# Designing an antibody Fv against a YopX domain protein

The target is a YopX protein domain-containing protein from Aliiroseovarius.

Target sequence: MQVSLSKIINSSTFECSLGSFSAQLIGAKSYNVGDFFELDTTEVFERDLNLFQSVDEPGIIWDGERNWLTGILENILDRDTAILRIHDSQLLFEYSGSLVGFKDLPVSLMAMRLQLFPIEY

Starting Fv, heavy chain (HC) and light chain (LC), each numbered sequentially: VH: QVQLQESGPGLVKPSQTLSLSCTVSGGSISDSKYQWSWIRQYPGKGLEWIGYIYNEEHTLYNPSLKSRITISQHTSENQFSLKLNSVTVADTAVYYCARRVLGTIPGPRLDIWGQGTMVTVSS VL: QSVLTQPPSASGSPGQSVTISCTGTSSDVEYIYFISWYQHHPGKAPKLIISEVSKRPSGVPDRFSGSKSGNTASLTVSGLQAEDEAEYYCSSFLDGNIAVFGGGTKLTVL

Co-folded model of the target and the binder:
């Protein structure tokens, strides 16, 4: 999911138009407010990602321990891969749990780990 | 203020379908903040979650029971129901309906329960 | 088969404190984050007493408290009273939104 940084709070905490999040910047050289990145999830450990039915506003919230990505579970591409739509943005993610019962529902994806990758031109 | 009450037969014969209703009073079954759940308790054993319905059409069932369960919402009566097909003596339990509160921090927050109804499966 | 293990019984005298444990059988710490606790007097509706590990719903006395350490959540009942004699269940999610319950703990007030 492409994001533009609207604020750099500290070395691991950022803001974009969808809200605030914590992420590891991968391959960082230098960065500024307004730069574009690919925001992505990772499931290195079992339960790094958790999916829940939610009634919250679409967006991203960093709660101090976890990232909460809230939107509509739009497409299930296969058993382990889906698209989360957050307003006009789409996140492609892999998930080790079951997705089938949540298609087209509002959900929150709880992510322990997010990564930012520089976008190559 | 919101109350849930189970109703249905106390005795069901093996191989028949168990049918239970839950009536919601003091609130609306159509409120999108809530899931409507069924839970049962075996004699001398713990609680088992059966499943829920959300927004009339979205259901999730306990995988061990999925092939035998139907949960339905009856909005005009402010009720939801459980059907359990092909019952055996192992389905003898107290059946509860319960409301789950949805929110940002998830958890099985079953904040309002019915009193329970005893169902015996016997010849 | 339960992914949440509770002791089958606990006891204490009036005015004492009793702690009931709920331990996940998997190394998944997230079960502990989502723990809720229910009090059940036989013949009555179960009652939610703790959610989100340690939060009390409105109307629950502050002598009920919850905590976590590692893969174990704990319910503590302080200032034990006769009406606290009940069954206590922990609950969490397994695999998305599938709810699970612990085996339950019968608390006896001596």
């Amino acid at each position: 999911m492409q994001v533009s940084l609207s604020k750099i709070i500290n070395s691991s905490t950022f803001e974009c138009s969808l809200g605030s999040f914590s992420a590891q910047l991968i391959g960082a050289k230098s960065y500024n407010v307004g730069d574009f990145f690919e925001l992505d999830t990772t499931e290195v450990f079992e339960r790094d990602l958790n999916l829940f039915q939610s009634v919250d506003e679409p967006g991203i919230i960093w709660d101090g321990e976890r990232n909460w990505l809230t939107g509509i579970l739009e497409n299930i591409l296969d058993r382990d891969t889906a698209i989360l739509r957050i307003h006009d943005s789409q996140l492609l993610f892999e998930y080790s749990g079951s997705l089938v019962g949540f298609k087209d529902l509002p959900v929150s994806l709880m992510a322990m780990r997010l990564q930012l990758f520089p976008i190559e031109y | 203020q919101v109350q849930l009450q189970e109703s249905g037969p106390g005795l069901v014969k093996p191989s028949q379908t168990l049918s239970l209703s839950c009536t919601v009073s003091g609130g609306s079954i159509s409120d999108s903040k809530y899931q409507w759940s069924w839970i049962r308790q075996y004699p001398g054993k713990g609680l088992e979650w059966i499943g829920y319905i959300y927004n009339e059409e979205h259901t999730l069932y306990n995988p061990s029971l999925k092939s035998r369960i139907t949960i339905s919402q009856h909005t005009s009566e402010n009720q939801f129901s459980l059907k359990l097909n092909s019952v055996t003596v192992a389905d003898t339990a107290v059946y509860y309906c319960a409301r789950r509160v949805l929110g940002t921090i998830p958890g099985p927050r079953l904040d309002i329960w019915g009193q329970g109804t005893m169902v015996t499966v016997s010849s | 088969q339960s992914v949440l293990t509770q002791p089958p019984s606990a006891s204490g005298s009036p005015g004492q404190s009793v702690t009931i444990s709920c331990t996940g059988t998997s190394s998944d710490v997230e079960y502990i984050y989502f723990i809720s606790w229910y009090q059940h007097h036989p013949g009555k509706a179960p009652k939610l007493i703790i959610s989100e590990v340690s939060k009390r719903p409105s109307g629950v006395p502050d002598r009920f408290s919850g905590s976590k350490s590692g893969n174990t959540a704990s319910l503590t009942v302080s200032g034990l009273q006769a009406e606290d004699e009940a069954e206590y269940y922990c609950s969490s999610f397994l695999d998305g939104n599938i709810a699970v319950f612990g085996g339950g703990t019968k608390l006896t007030v001596l």

All structures here are predicted, and every effect on binding is inferred from how those models score, not from measurement.

## The heavy-chain loops

What happens when HC V101I and HC T104R are combined in CDR-H3? HC V101 has no lasting target contact, while HC T104 lies against target D56 and hydrogen-bonds to it.

The variant is level with the parent, here the starting design, and is not kept. HC I101 remains out of contact. HC R104 forms a salt bridge with target D56 and rests on target I61, but loses threonine's hydrogen bonds, perhaps an even exchange.

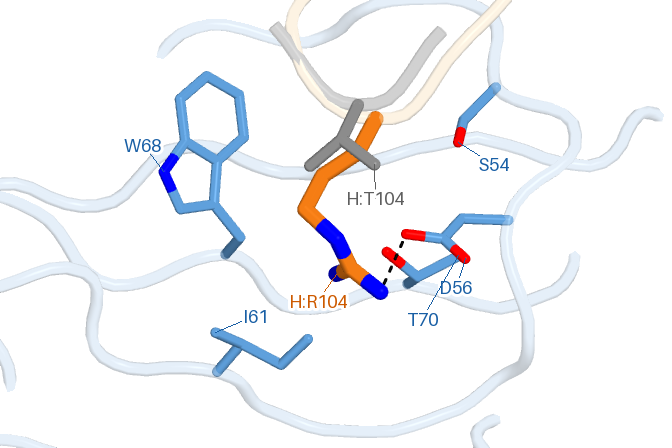
HC T104R near target D56, I61 and W68, with the old side chain gray, the new one orange and target residues blue. The close-ups each come from a single predicted structure, whose polar contacts are dashed; the discussion ignores those that don't recur across predictions.

How does HC S32T fare in CDR-H1, where the serine only grazes target V55?

The score is essentially unchanged, and the parent stays. Threonine grazes V55 too, so its extra methyl group apparently finds little to do.

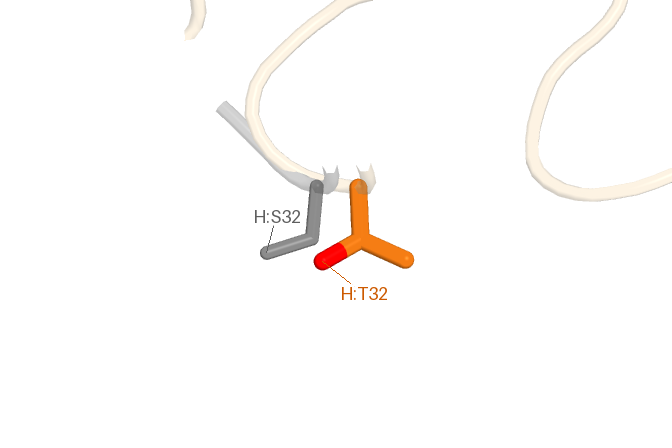
HC S32T, with no target residue near enough to draw.

What follows from pairing HC Y54D with HC I105F? The CDR-H2 tyrosine packs against target Q53, and the CDR-H3 isoleucine brushes target W68.

The pair is inferior by the score and is dropped. The model cannot place the Fv reliably, leaving no contacts to interpret. Losing the tyrosine ring or enlarging HC 105 could each be responsible.

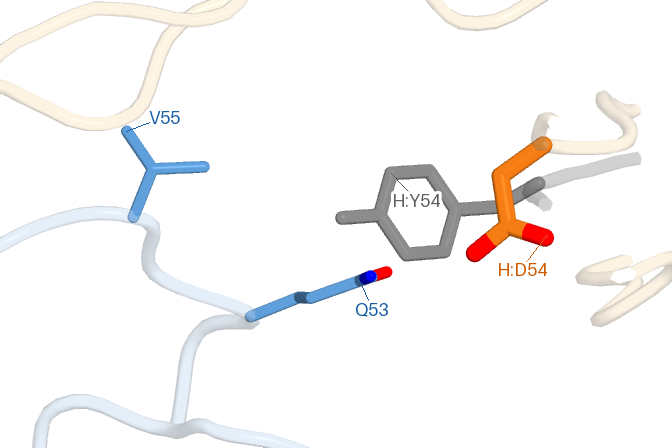
HC Y54D beside target Q53 and V55.

## Around target L51 to V55

What does LC G96W do in CDR-L3, where glycine lightly touches target L51 and F52?

By the score it is inferior to the parent, with no dependable binding arrangement. Tryptophan's large, rigid ring system may be hard to fit here.

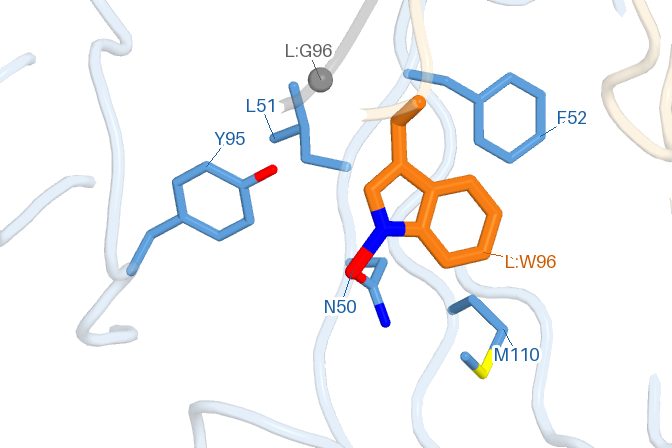
LC G96W near target N50, L51, F52 and Y95.

How does HC Y54R compare, placing a long, positive side chain where tyrosine meets target Q53?

It is inferior by the score, and its position on the target is uncertain. Flexible arginine may be a poor replacement for a ring, which can lie flat against a glutamine amide.

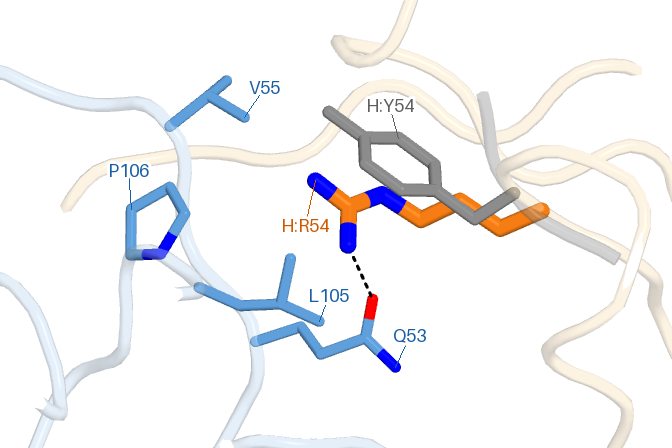
HC Y54R with target Q53, V55 and L105.

What about HC Y54L together with LC G96E? These replace the tyrosine on target Q53 and the glycine skimming target L51 and F52.

The score rates the combination inferior, and no trustworthy complex emerges. This trial cannot separate the substitutions, though the earlier losses at HC 54 make the missing tyrosine a suspect.

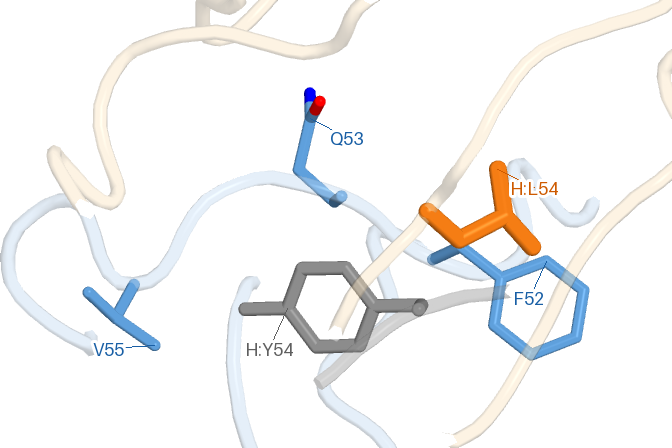
HC Y54L near target F52, Q53 and V55.

How does HC Y54I perform alone, setting a branched hydrophobic side chain in tyrosine's place against target Q53?

It is inferior by the score, again without a reliable placement. Hydrophobicity alone seems insufficient, since isoleucine lacks tyrosine's reach, flat face and hydroxyl.

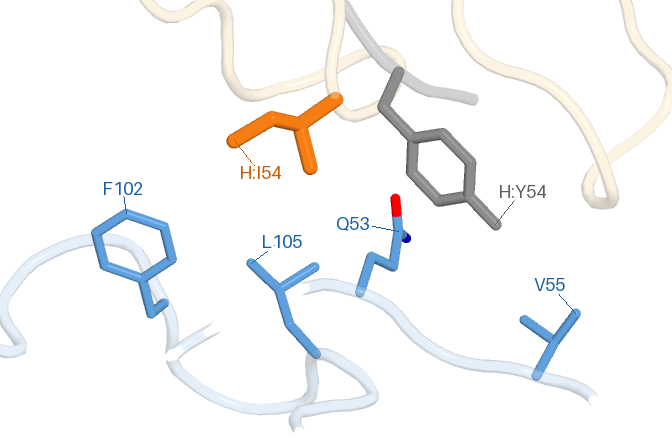
HC Y54I with target Q53, V55, F102 and L105.

What is the effect of HC L102T in CDR-H3, where leucine nestles against target Q53 and V55?

The variant is inferior by the score, and the model is unsure how it docks. Shorter and more polar, threonine probably cannot cover the same surface.

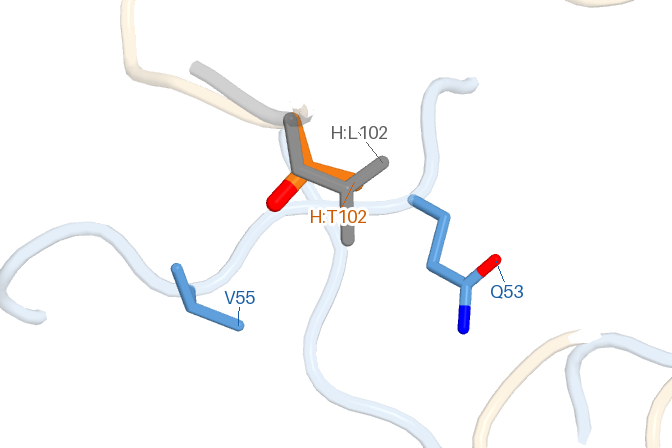
HC L102T beside target Q53 and V55.

What comes of HC Y54G, which removes the side chain lying on target Q53?

The score finds it inferior, with no well-defined complex. Every replacement tried at HC 54 has now fared poorly, including three made alone, suggesting that the tyrosine helps seat the Fv.

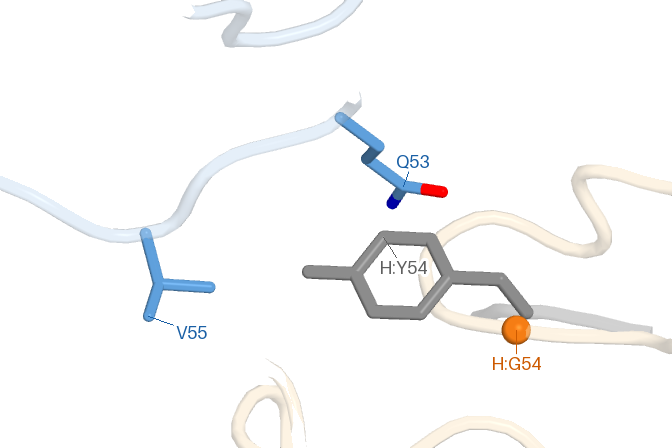
HC Y54G laid onto the parent's pose, with target Q53 and V55.

## The light-chain loops

How do LC F93K and LC N97L fare together? In CDR-L3, LC F93 packs against target F52, while LC N97 hydrogen-bonds to the backbone of target L51 and lies against target F102.

They are inferior by the score, and the docking becomes uncertain. Lysine puts a charge in place of an aromatic contact, and leucine's side chain cannot hydrogen-bond. Either change might explain the result.

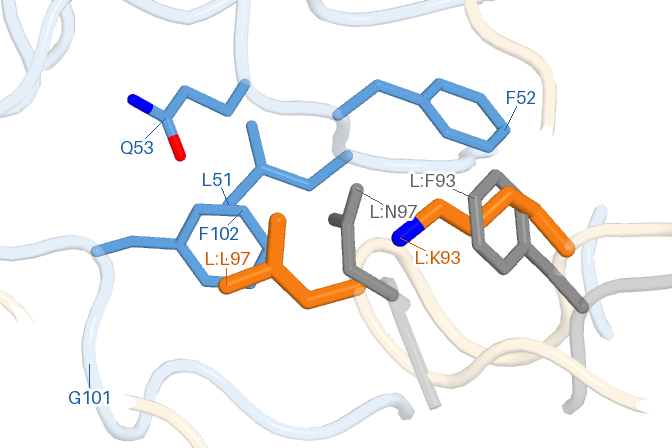
LC N97L and LC F93K near target L51, F52, Q53 and F102.

What happens with LC D28I in CDR-L1, where aspartate rests against target R47 in a salt bridge?

The score is comparable to the parent's, so aspartate stays. Isoleucine hardly reaches R47, while LC Y31 gains packing and a hydrogen bond with target N50. The salt bridge may contribute little, or the new contacts may compensate.

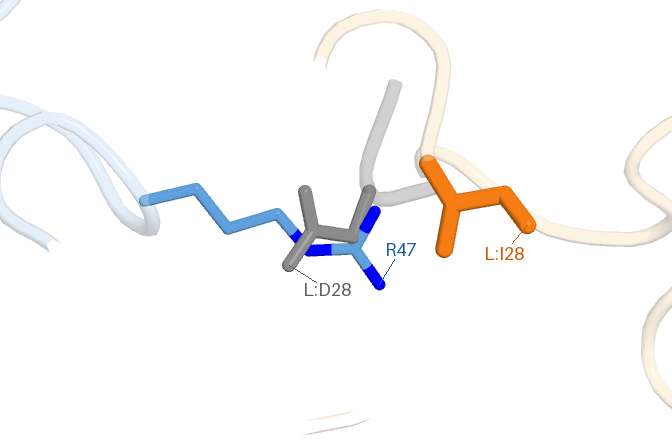
LC D28I beside target R47.

What results from LC Y33D with LC D95G? The tyrosine leans on target R66, and the aspartate has no persistent target contact.

The pair ties with the parent and is set aside. LC D33 forms a salt bridge with target R66 but sits near the negative target E65, so attraction and repulsion may cancel. LC G95 stays out of contact. Elsewhere, HC Y54 meets target L105 and LC Y31 engages target N50, without a net benefit.

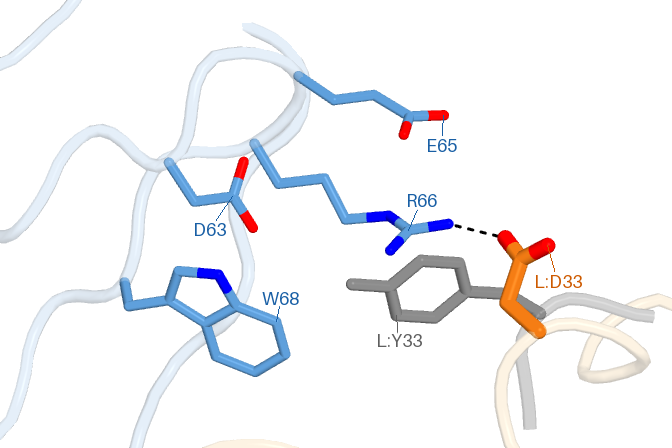
LC Y33D among target D63, E65, R66 and W68.

## CDR-H3 along target Q53 to D56

What does HC G103S do, where glycine makes only glancing contact with target S54 and D56?

It is far superior by the score and becomes the parent. Serine hydrogen-bonds to target D56. HC L102 gains a backbone-to-backbone hydrogen bond with target V55, HC K33 packs on V55, and HC T104 reaches target W68. Meanwhile, HC P106 loses target F52 and W68, and LC F93 loses F52. Serine probably helps both by offering a hydroxyl and by restricting a flexible loop.

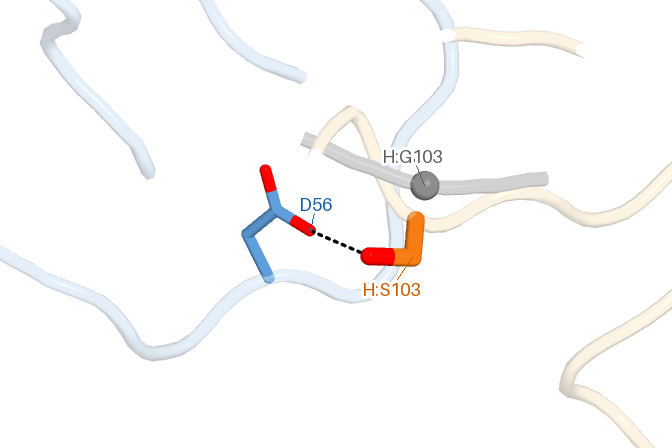
HC G103S beside target D56.

How does HC L102S fare in this parent? Leucine packs against target Q53 and V55, and its backbone hydrogen-bonds to that of V55.

The variant is far inferior by the score and is discarded. Serine hydrogen-bonds to the backbone of target Q53, but the packing and the V55 bond disappear. As with threonine, a small polar group seems unable to replace leucine's nonpolar bulk.

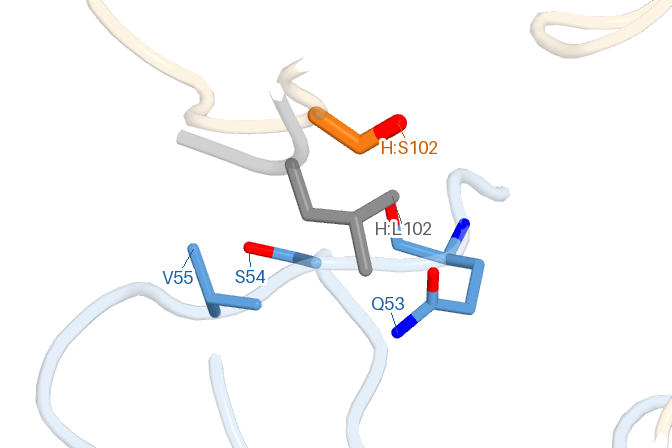
HC L102S with target Q53, S54 and V55.

## The light chain at target L51 and F52

What is the effect of LC G96Q, replacing the glycine that skims target L51 and F52?

The score rates it superior, and it is carried forward. Glutamine hydrogen-bonds to target Y95. HC H58 gains a hydrogen bond to target Q53, the HC S103 backbone bonds to target S54, and HC T104 meets target T70, while HC K33 and HC L102 lose target V55. Unlike tryptophan, tried in an earlier parent, a slender polar side chain may reach a partner without crowding.

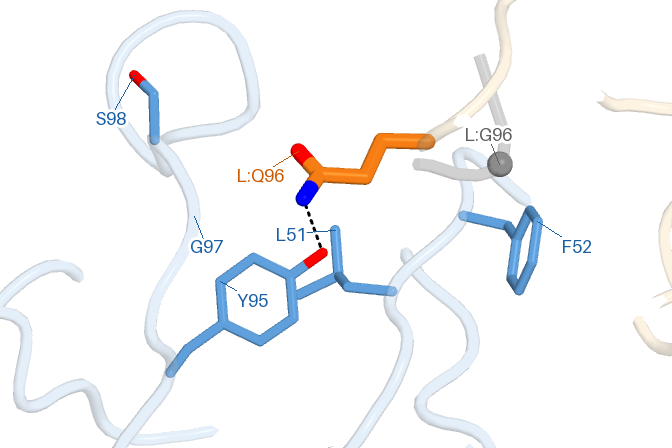
LC G96Q near target L51, F52 and Y95.

What follows when LC F34L accompanies LC Q96E? The CDR-L1 phenylalanine packs against target F52 and W68, and the glutamine hydrogen-bonds to target Y95.

This pair is superior by the score and is adopted. LC L34 keeps both aromatic neighbors. LC E96 hydrogen-bonds to target N50, Y95 and the L51 backbone, and packs along target N50, L51 and F52. LC Y31 gains a hydrogen bond to target R47, while HC H58 loses packing on target G101.

The glutamate's network is a plausible cause, but neither substitution was tested alone. Its presence here also hints that HC Y54L was the problem in their earlier pairing, although the parents differ.

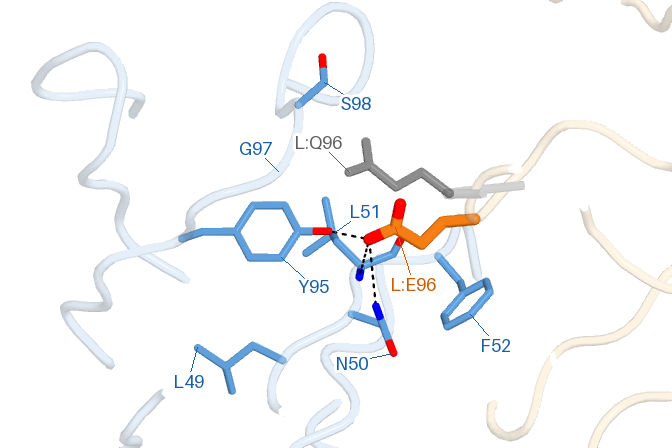
LC Q96E with target N50, L51, F52 and Y95.

## What the target favors

The best design carries HC G103S, LC F34L and LC G96E. It is far superior to the start by the score, and its interface is predicted with confidence.

Final sequence: VH: QVQLQESGPGLVKPSQTLSLSCTVSGGSISDSKYQWSWIRQYPGKGLEWIGYIYNEEHTLYNPSLKSRITISQHTSENQFSLKLNSVTVADTAVYYCARRVLSTIPGPRLDIWGQGTMVTVSS VL: QSVLTQPPSASGSPGQSVTISCTGTSSDVEYIYLISWYQHHPGKAPKLIISEVSKRPSGVPDRFSGSKSGNTASLTVSGLQAEDEAEYYCSSFLDENIAVFGGGTKLTVL

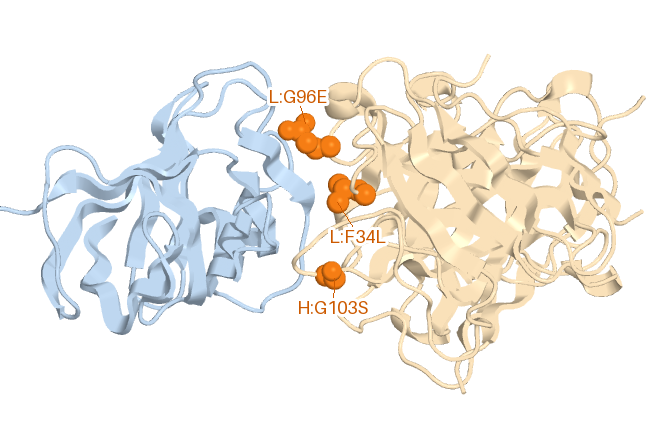
The final complex, with the target pale blue, the binder pale orange and side chains that differ from the start as orange spheres.

The predictions favor a binder centered on target N50 to S54. Target Q53 takes hydrogen bonds from HC Q35, Y52 and H58, and packing from HC Y54 and L102. The models prefer tyrosine at HC 54, leucine at HC 102, and serine over glycine at HC 103, the largest single gain.

Target F52 and W68 suit nonpolar partners: LC L34 and HC P106 cover both, and LC F93 adds to F52. Beside them, the predictions favor polar groups, with glutamine or glutamate at LC 96 reaching target Y95 and asparagine at LC 97 bonding to the target backbone.

The models argue against replacing HC Y54, putting small polar residues at HC 102, placing tryptophan at LC 96, or combining LC F93K with LC N97L. Variants that add or remove salt bridges with target D56, R47 or R66 show little net change, so predicted binding appears to depend more on close packing and well-placed hydrogen bonds.